# Designing an antibody Fv against a glutaredoxin domain-containing protein

The target, a glutaredoxin domain-containing protein from Acidobacteriota, poses a problem of mixed chemistry. A phenylalanine sits among basic residues on a helix, beside a loop bearing aspartates, a glycine and a proline. A binder has to cover the nonpolar surfaces without stripping water from charges it cannot satisfy.

Target sequence: MTDGGVYEVALVIYTKPGCPYCQQARDYYNSKGISFIDRDAQTSKEFRAEMFKYSDGDPTVPCIVQNGKFVQSGWGDPLRG

Starting antibody sequences: VH: QVQLQESGPGLVKPSETLSLTCTVSGFSKETSLLHWVRQAPGKGLEWLGVIRSSGRTRYNTPFTSRLTISVDTSKNQFSLKLSSVTAADTAVYYCARNENYVILHWGQGTLVTVSS VL: EIVLTQSPDFQSVTPKEKVTITCRASQSLDGLLHWYQQKPDQSPKLLIKHDDELASGIPSRFSGSGSGTDFTLTINSLEAEDAATYYCQQYGSYPLTFGQGTKLEIK

Co-folded model of the target and the binder:
Amino acid sequence: MTDGGVYEVALVIYTKPGCPYCQQARDYYNSKGISFIDRDAQTSKEFRAEMFKYSDGDPTVPCIVQNGKFVQSGWGDPLRG
Amino acid sequence: QVQLQESGPGLVKPSETLSLTCTVSGFSKETSLLHWVRQAPGKGLEWLGVIRSSGRTRYNTPFTSRLTISVDTSKNQFSLKLSSVTAADTAVYYCARNENYVILHWGQGTLVTVSS
Amino acid sequence: EIVLTQSPDFQSVTPKEKVTITCRASQSLDGLLHWYQQKPDQSPKLLIKHDDELASGIPSRFSGSGSGTDFTLTINSLEAEDAATYYCQQYGSYPLTFGQGTKLEIK
């Protein structure tokens, strides 16, 4: 990636297999044409550690991080995961 | 070494509010994530909720309408308030703290009895 | 909510014997199942973290194993001080939950 480019991949979603709220988050961002990186925090110890660091120990998925900053744990109103 | 100490009244009347404080001292590299867990006499452990350094909380489902967990970061003090108590709320109450996202450090526990 | 079911509820054991306690989760847990020991009138004490990692200061006769939904705590050569209640606990989703406990007594 270059310094003058658009970093659309700066949105990261930490997920777990079979998570319906994770799918709702993906669907929302896809519908808005927003690119994201999906990281499986259940099967990857590394991604799980990353998620916990951002979420301050909240295991709830989807865990959404934008430009290296925590946004939310969960999806919907109220947030669920 | 991290130390946790629960304090508060040991006896609470039915329908009133149970109020406890957890004071955290010692040195820790982990976040200020603090859990409350209780244990009725002769029974198992029951997670009540958690509070983060941000003040954000999560409560166990049966307690969402009665439980408030709060923090005073200037004093390293965490509070638990459980309203409208009954005899079923009689238990030893523990505060406990994460290290590396595992609940590791537990207070001694304090017994709270709900009785007329 | 993830339900944890331990087996057995109670076991009377002889020193030096091997003891096995099981924990079954209603949903898959990968590295998020922990074990605690609680002696009478004491706070819980972490024994095993992340399914199978021995916590600091815990004797090597304790071990954890399993994955997915089926987990086991093993005490390979029981000592008298191991008389306690043992709980599994999951950190996979809120609310955090414990198993109902397994009480070990010495014959």

Residues are numbered sequentially along each chain, not by an antibody scheme. All structures and binding outcomes here are computed predictions, not measurements. Each variant is compared with the parent sequence, the best design up to that point.

1. Heavy-chain T31V changes a CDR-H1 threonine that has no steady contact with the target. The variant is predicted to be about as good a binder as the parent sequence, which is retained. Valine finds no steady contact either, so the hydroxyl probably contributes little at this stage.

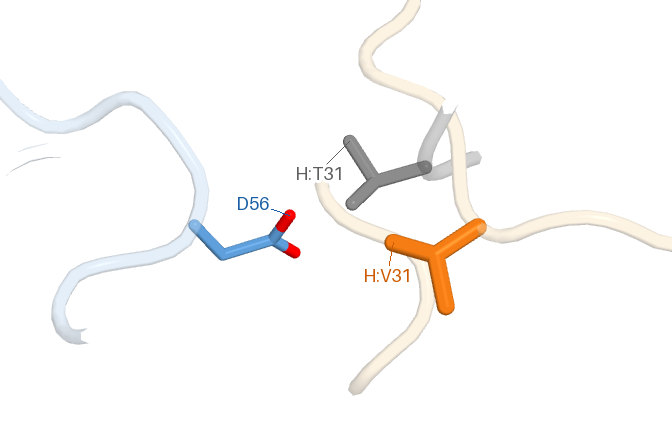
Heavy-chain T31V with target D56, showing the old side chain in gray, the new one in orange and the target in blue. Each close-up shows one of several predicted models, with close polar atoms joined by dashes; the text goes by what most predictions agree on, which may be fewer bonds.

2. Light-chain G31F and Y91M replace a CDR-L1 glycine that grazes target R48 and a CDR-L3 tyrosine that lies against target F52, G57 and P59, hydrogen-bonding to the G57 backbone. Together they greatly reduce predicted binding and are dropped. No reliable pose emerges, so crowding by the phenylalanine and loss of the tyrosine ring both remain possible causes.

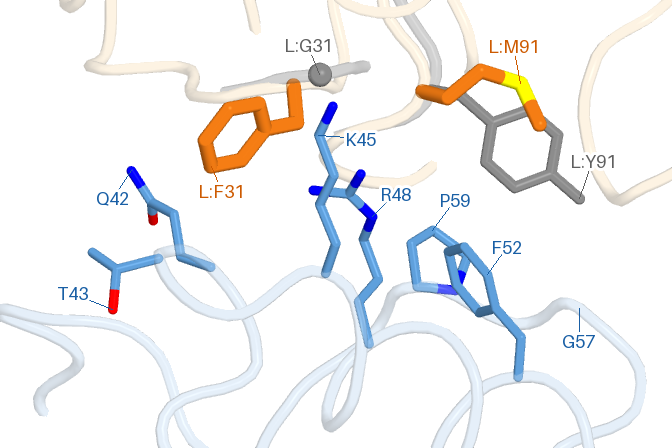
Light-chain G31F and Y91M with target Q42, R48, F52, G57 and P59.

3. Heavy-chain R52F, in CDR-H2, removes an arginine that forms a salt bridge with target D58 and a hydrogen bond to the target S55 backbone. The mutation is roughly neutral for modelled binding and is not kept. The ring rests on target D56 and D58, while heavy-chain R56 takes over the bond to S55 and heavy-chain S53 gains a backbone bond to D56. These substitutes may offset the lost salt bridge.

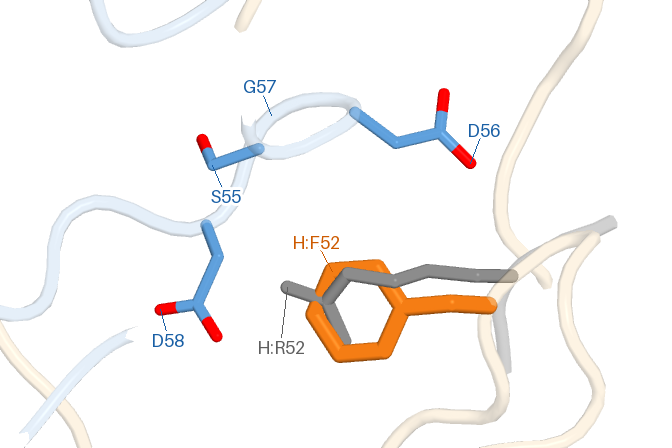
Heavy-chain R52F with target S55, D56, G57 and D58.

4. Light-chain G92D and L96F alter CDR-L3, where the glycine backbone hydrogen-bonds to target K16 and the leucine makes no lasting contact. The pair yields a tighter predicted binder, which becomes the parent sequence. The new phenylalanine sits against target P59, which the aspartate only brushes. Aromatic rings pair well with proline, a plausible source of the gain, though neither mutation is tested alone.

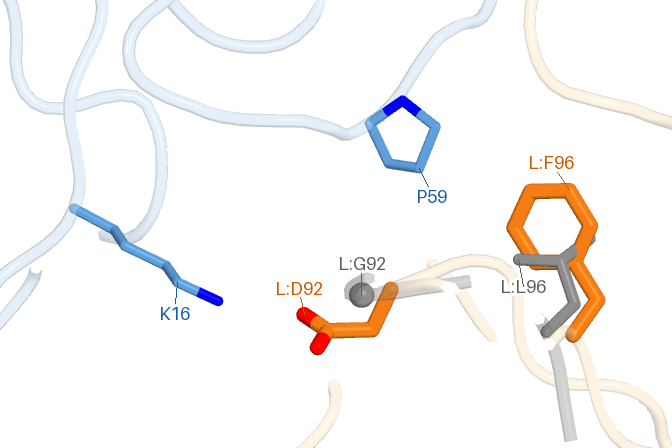
Light-chain G92D and L96F with target K16 and P59.

5. Light-chain G31A adds a methyl group where glycine lightly touches target R48. Computed binding is weaker than that of the parent sequence, so glycine stays. Alanine makes the same faint contact, and light-chain D30 even gains a salt bridge with R48. The contacts do not explain the loss; perhaps the loop needs glycine's backbone freedom.

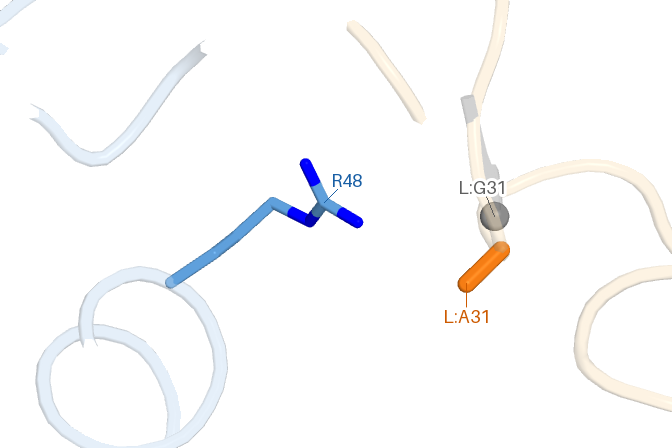
Light-chain G31A with target R48.

6. Heavy-chain N100F and Y101Q change CDR-H3, whose asparagine skims target F52, K53, D56 and G57 and whose tyrosine leans on F52. The predicted hold on the target is far weaker, and both are discarded. The variant cannot be placed with confidence, so added bulk at one position and a missing ring at the other are only candidate explanations.

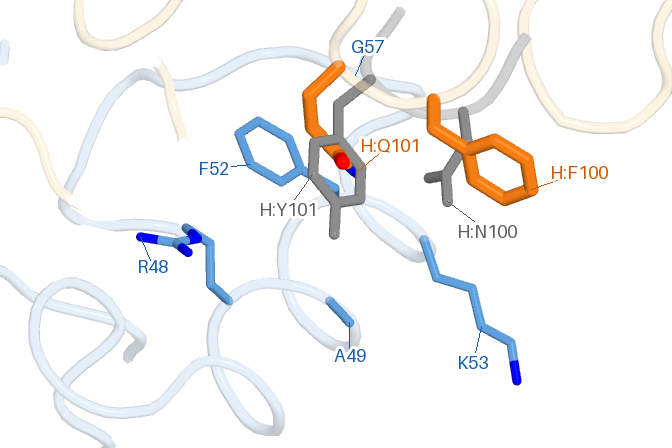
Heavy-chain N100F and Y101Q with target R48, A49, F52, K53 and G57.

7. Light-chain Y91K and D92R replace the tyrosine that contacts target F52 and hydrogen-bonds to target G57, and the aspartate at the edge of target P59. This variant is predicted to be a worse binder than the parent sequence and is set aside. Lysine hardly reaches F52 and G57, and arginine lands near target R48. Lost packing and repulsion between like charges probably outweigh new heavy-chain hydrogen bonds to target D56.

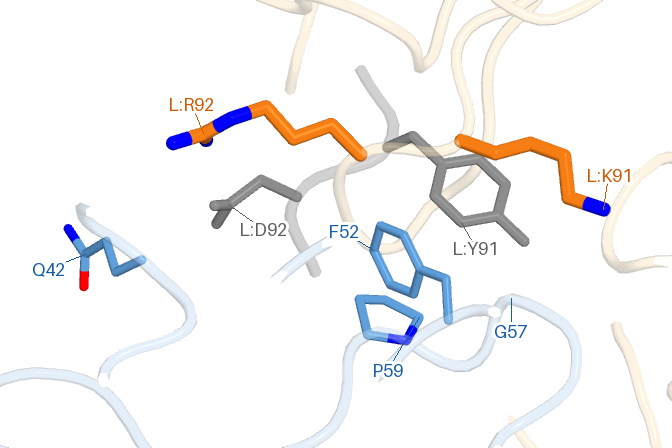
Light-chain Y91K and D92R with target Q42, F52, G57 and P59.

8. Heavy-chain Y101K exchanges the CDR-H3 ring resting on target F52 for a flexible, positive side chain. It boosts predicted binding and joins the parent sequence. Lysine runs along target F52, K53 and D56. Heavy-chain V102 now meets F52, and heavy-chain S32 replaces T31 as a hydrogen-bond partner of D56, although heavy-chain R58 loses its bond to target T60. Lysine's methylenes likely preserve nonpolar contact while its charge suits the acidic loop, though no salt bridge appears.

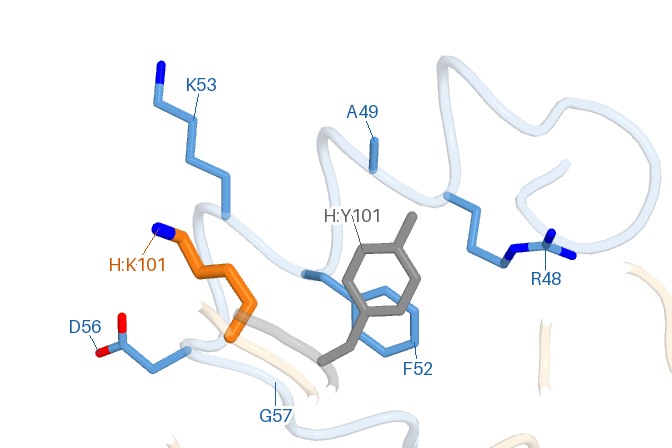
Heavy-chain Y101K with target F52, K53, D56 and G57.

9. Heavy-chain R56M changes a CDR-H2 arginine that now lies against target L79. It is about neutral for computed binding, and the parent sequence stands. Methionine keeps that contact, and heavy-chain R58 regains its bond to target T60, suggesting that the charge at this position is dispensable.

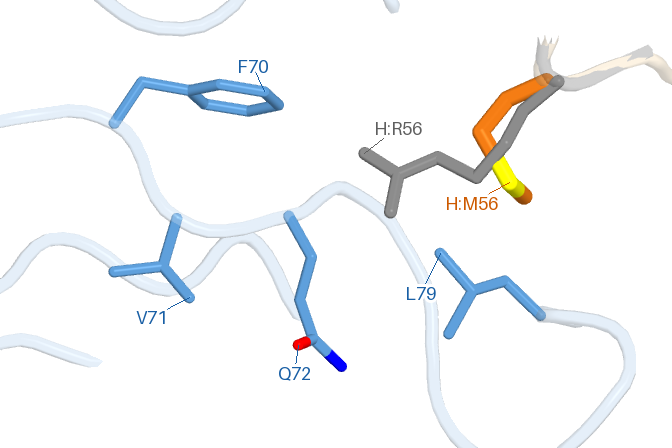
Heavy-chain R56M with target F70, V71, Q72 and L79.

10. Heavy-chain R56W and K101I replace that same arginine and the lysine spanning target F52, K53 and D56. They yield a much looser predicted binder and are rejected. Tryptophan contacts target D58, T60 and L79, and isoleucine contacts target F52, K53 and G57, but heavy-chain S32 releases D56 and heavy-chain L33 releases G57. The new contacts may come at the cost of better ones in CDR-H1, though the blame cannot be divided.

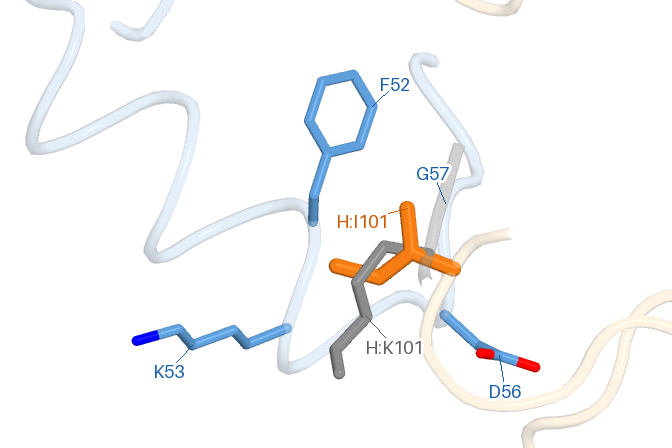
Heavy-chain K101I with target F52, K53, D56 and G57.

11. Heavy-chain K101R keeps the positive charge of the lysine lying across target F52, K53 and D56. Modelled binding is far weaker than that of the parent sequence, which keeps lysine. There is no trustworthy pose to inspect, but charge alone seems insufficient: the broad guanidinium group may not fit where a compact amine does.

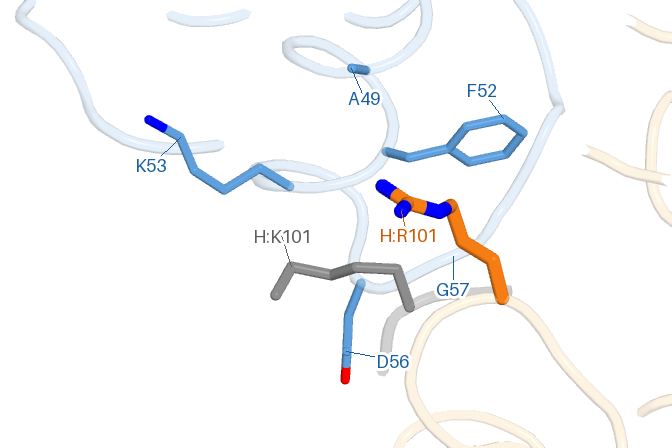
Heavy-chain K101R with target A49, F52, K53, D56 and G57.

12. Heavy-chain R58L and light-chain L32W alter a CDR-H2 arginine that grazes target T60 and G81, and a CDR-L1 leucine set against target R48 and F52. The expected hold on the target is much weaker, so neither is kept. The new leucine has no steady contact, the tryptophan adds target A49, and heavy-chain S32 loses target D56. The large ring may wedge the partners apart, but its effect is not isolated.

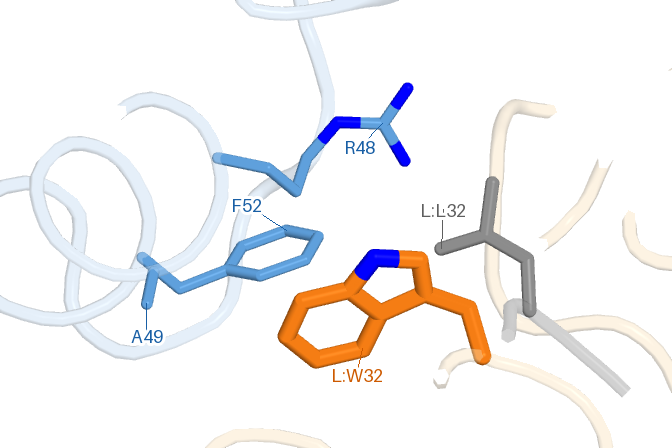
Light-chain L32W with target R48, A49 and F52.

13. Heavy-chain R52V and light-chain Y91I remove the arginine engaging target S55, D58 and F70 and the tyrosine on target F52. The variant is predicted to be a far worse binder than the parent sequence and is dropped. Its pose is uncertain; short, branched side chains may simply fail to reach either patch.

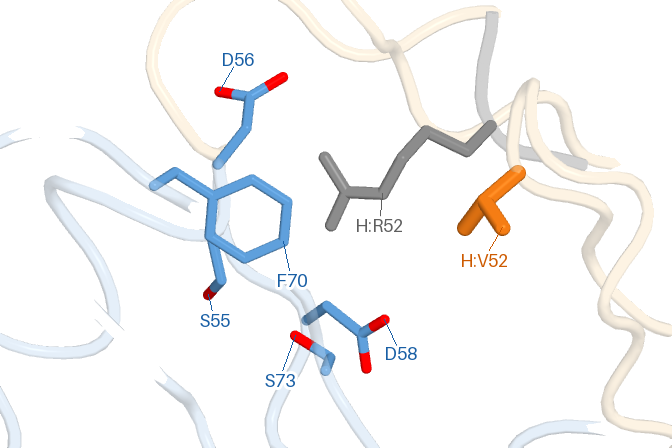
Heavy-chain R52V with target S55, D56, D58, F70 and S73.

14. Light-chain Y91M, now alone, replaces the tyrosine against target F52. It sharply reduces predicted binding, and tyrosine stays. Methionine only brushes target F52 and G57, while heavy-chain S32 and L33 lose their contacts with target D56 and G57, respectively. The ring probably both covers F52 and helps seat the heavy chain on the neighbouring loop.

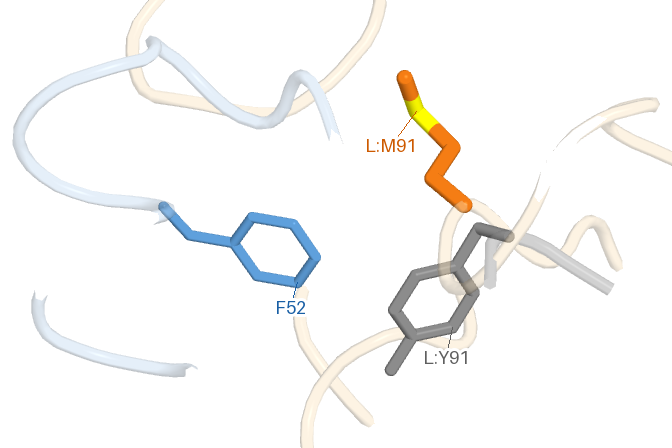
Light-chain Y91M with target F52.

15. Heavy-chain R58N and K101G shorten the arginine near target T60 and G81 and remove the side chain covering target F52, K53 and D56. The pair is strongly unfavorable for modelled binding and is discarded. Asparagine makes no steady contact, glycine scarcely meets target F52 and G57, and the pose shifts. Heavy-chain S32 and R52 lose hydrogen bonds, consistent with the lysine helping to hold the interface in register.

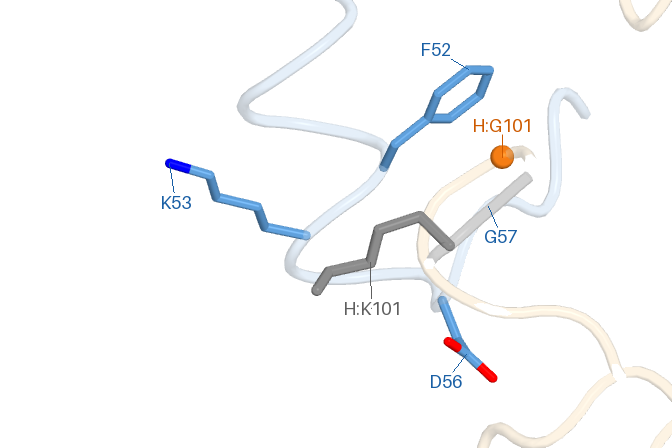
Heavy-chain K101G with target F52, K53, D56 and G57.

16. Heavy-chain V102A and light-chain Y91Q change residues that both press on target F52. They yield a far looser predicted binder, leaving the parent sequence unchanged. No dependable pose results, but reduced nonpolar cover for F52 is a reasonable explanation.

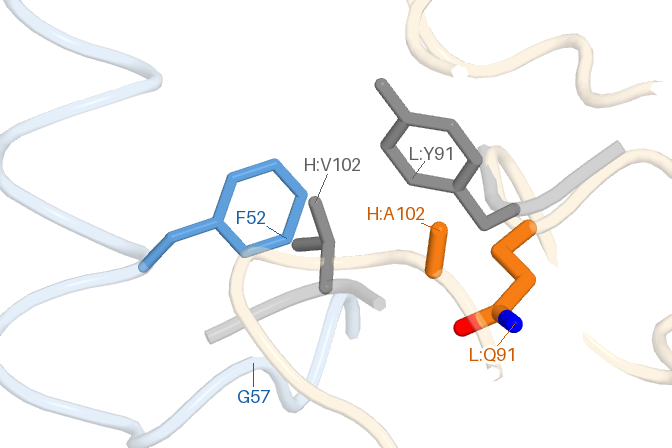
Light-chain Y91Q and heavy-chain V102A, laid onto the earlier design's pose, with target F52 and G57.

The best design is variant 8, carrying light-chain G92D and L96F and heavy-chain Y101K. It is predicted to bind far better than the starting antibody. Its interface is modelled with confidence, and in it light-chain D92 makes both a backbone hydrogen bond and a salt bridge with target K16.

Final sequences: VH: QVQLQESGPGLVKPSETLSLTCTVSGFSKETSLLHWVRQAPGKGLEWLGVIRSSGRTRYNTPFTSRLTISVDTSKNQFSLKLSSVTAADTAVYYCARNENKVILHWGQGTLVTVSS VL: EIVLTQSPDFQSVTPKEKVTITCRASQSLDGLLHWYQQKPDQSPKLLIKHDDELASGIPSRFSGSGSGTDFTLTINSLEAEDAATYYCQQYDSYPFTFGQGTKLEIK

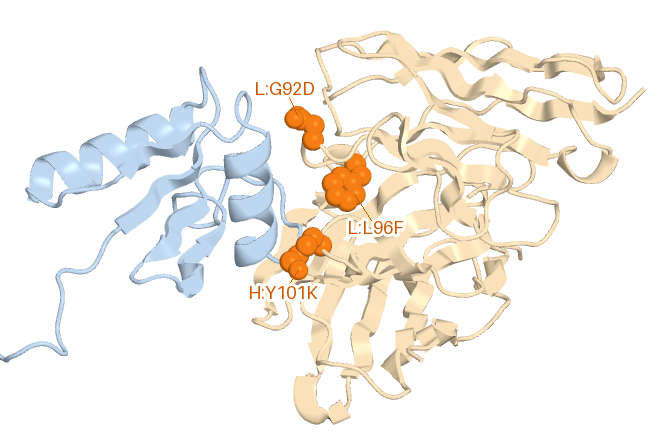
The final complex, with the target in pale blue, the binder in pale orange and side chains that differ from the start as orange spheres.

The predictions favor a binder that surrounds target F52 with light-chain Y91 and L32 and heavy-chain K101 and V102. Single mutations give the clearest support for tyrosine at light-chain 91 and lysine at heavy-chain 101, where even arginine is no substitute. They also favor glycine over alanine at light-chain 31. Light-chain F96, which joins Y94 on target P59, and light-chain D92, near target K16, are supported as a pair.

On the acidic loop, the favored arrangement has the small, polar heavy-chain S32 bonded to target D56, a contact lost in several of the variants predicted to bind much more weakly. Heavy-chain positions 52 and 56 appear more forgiving, accepting phenylalanine and methionine, respectively. The predictions argue against thinning the cover on target F52 and, less certainly because the mutations come in pairs, against a bulky ring at light-chain 32 or a positive charge beside target R48.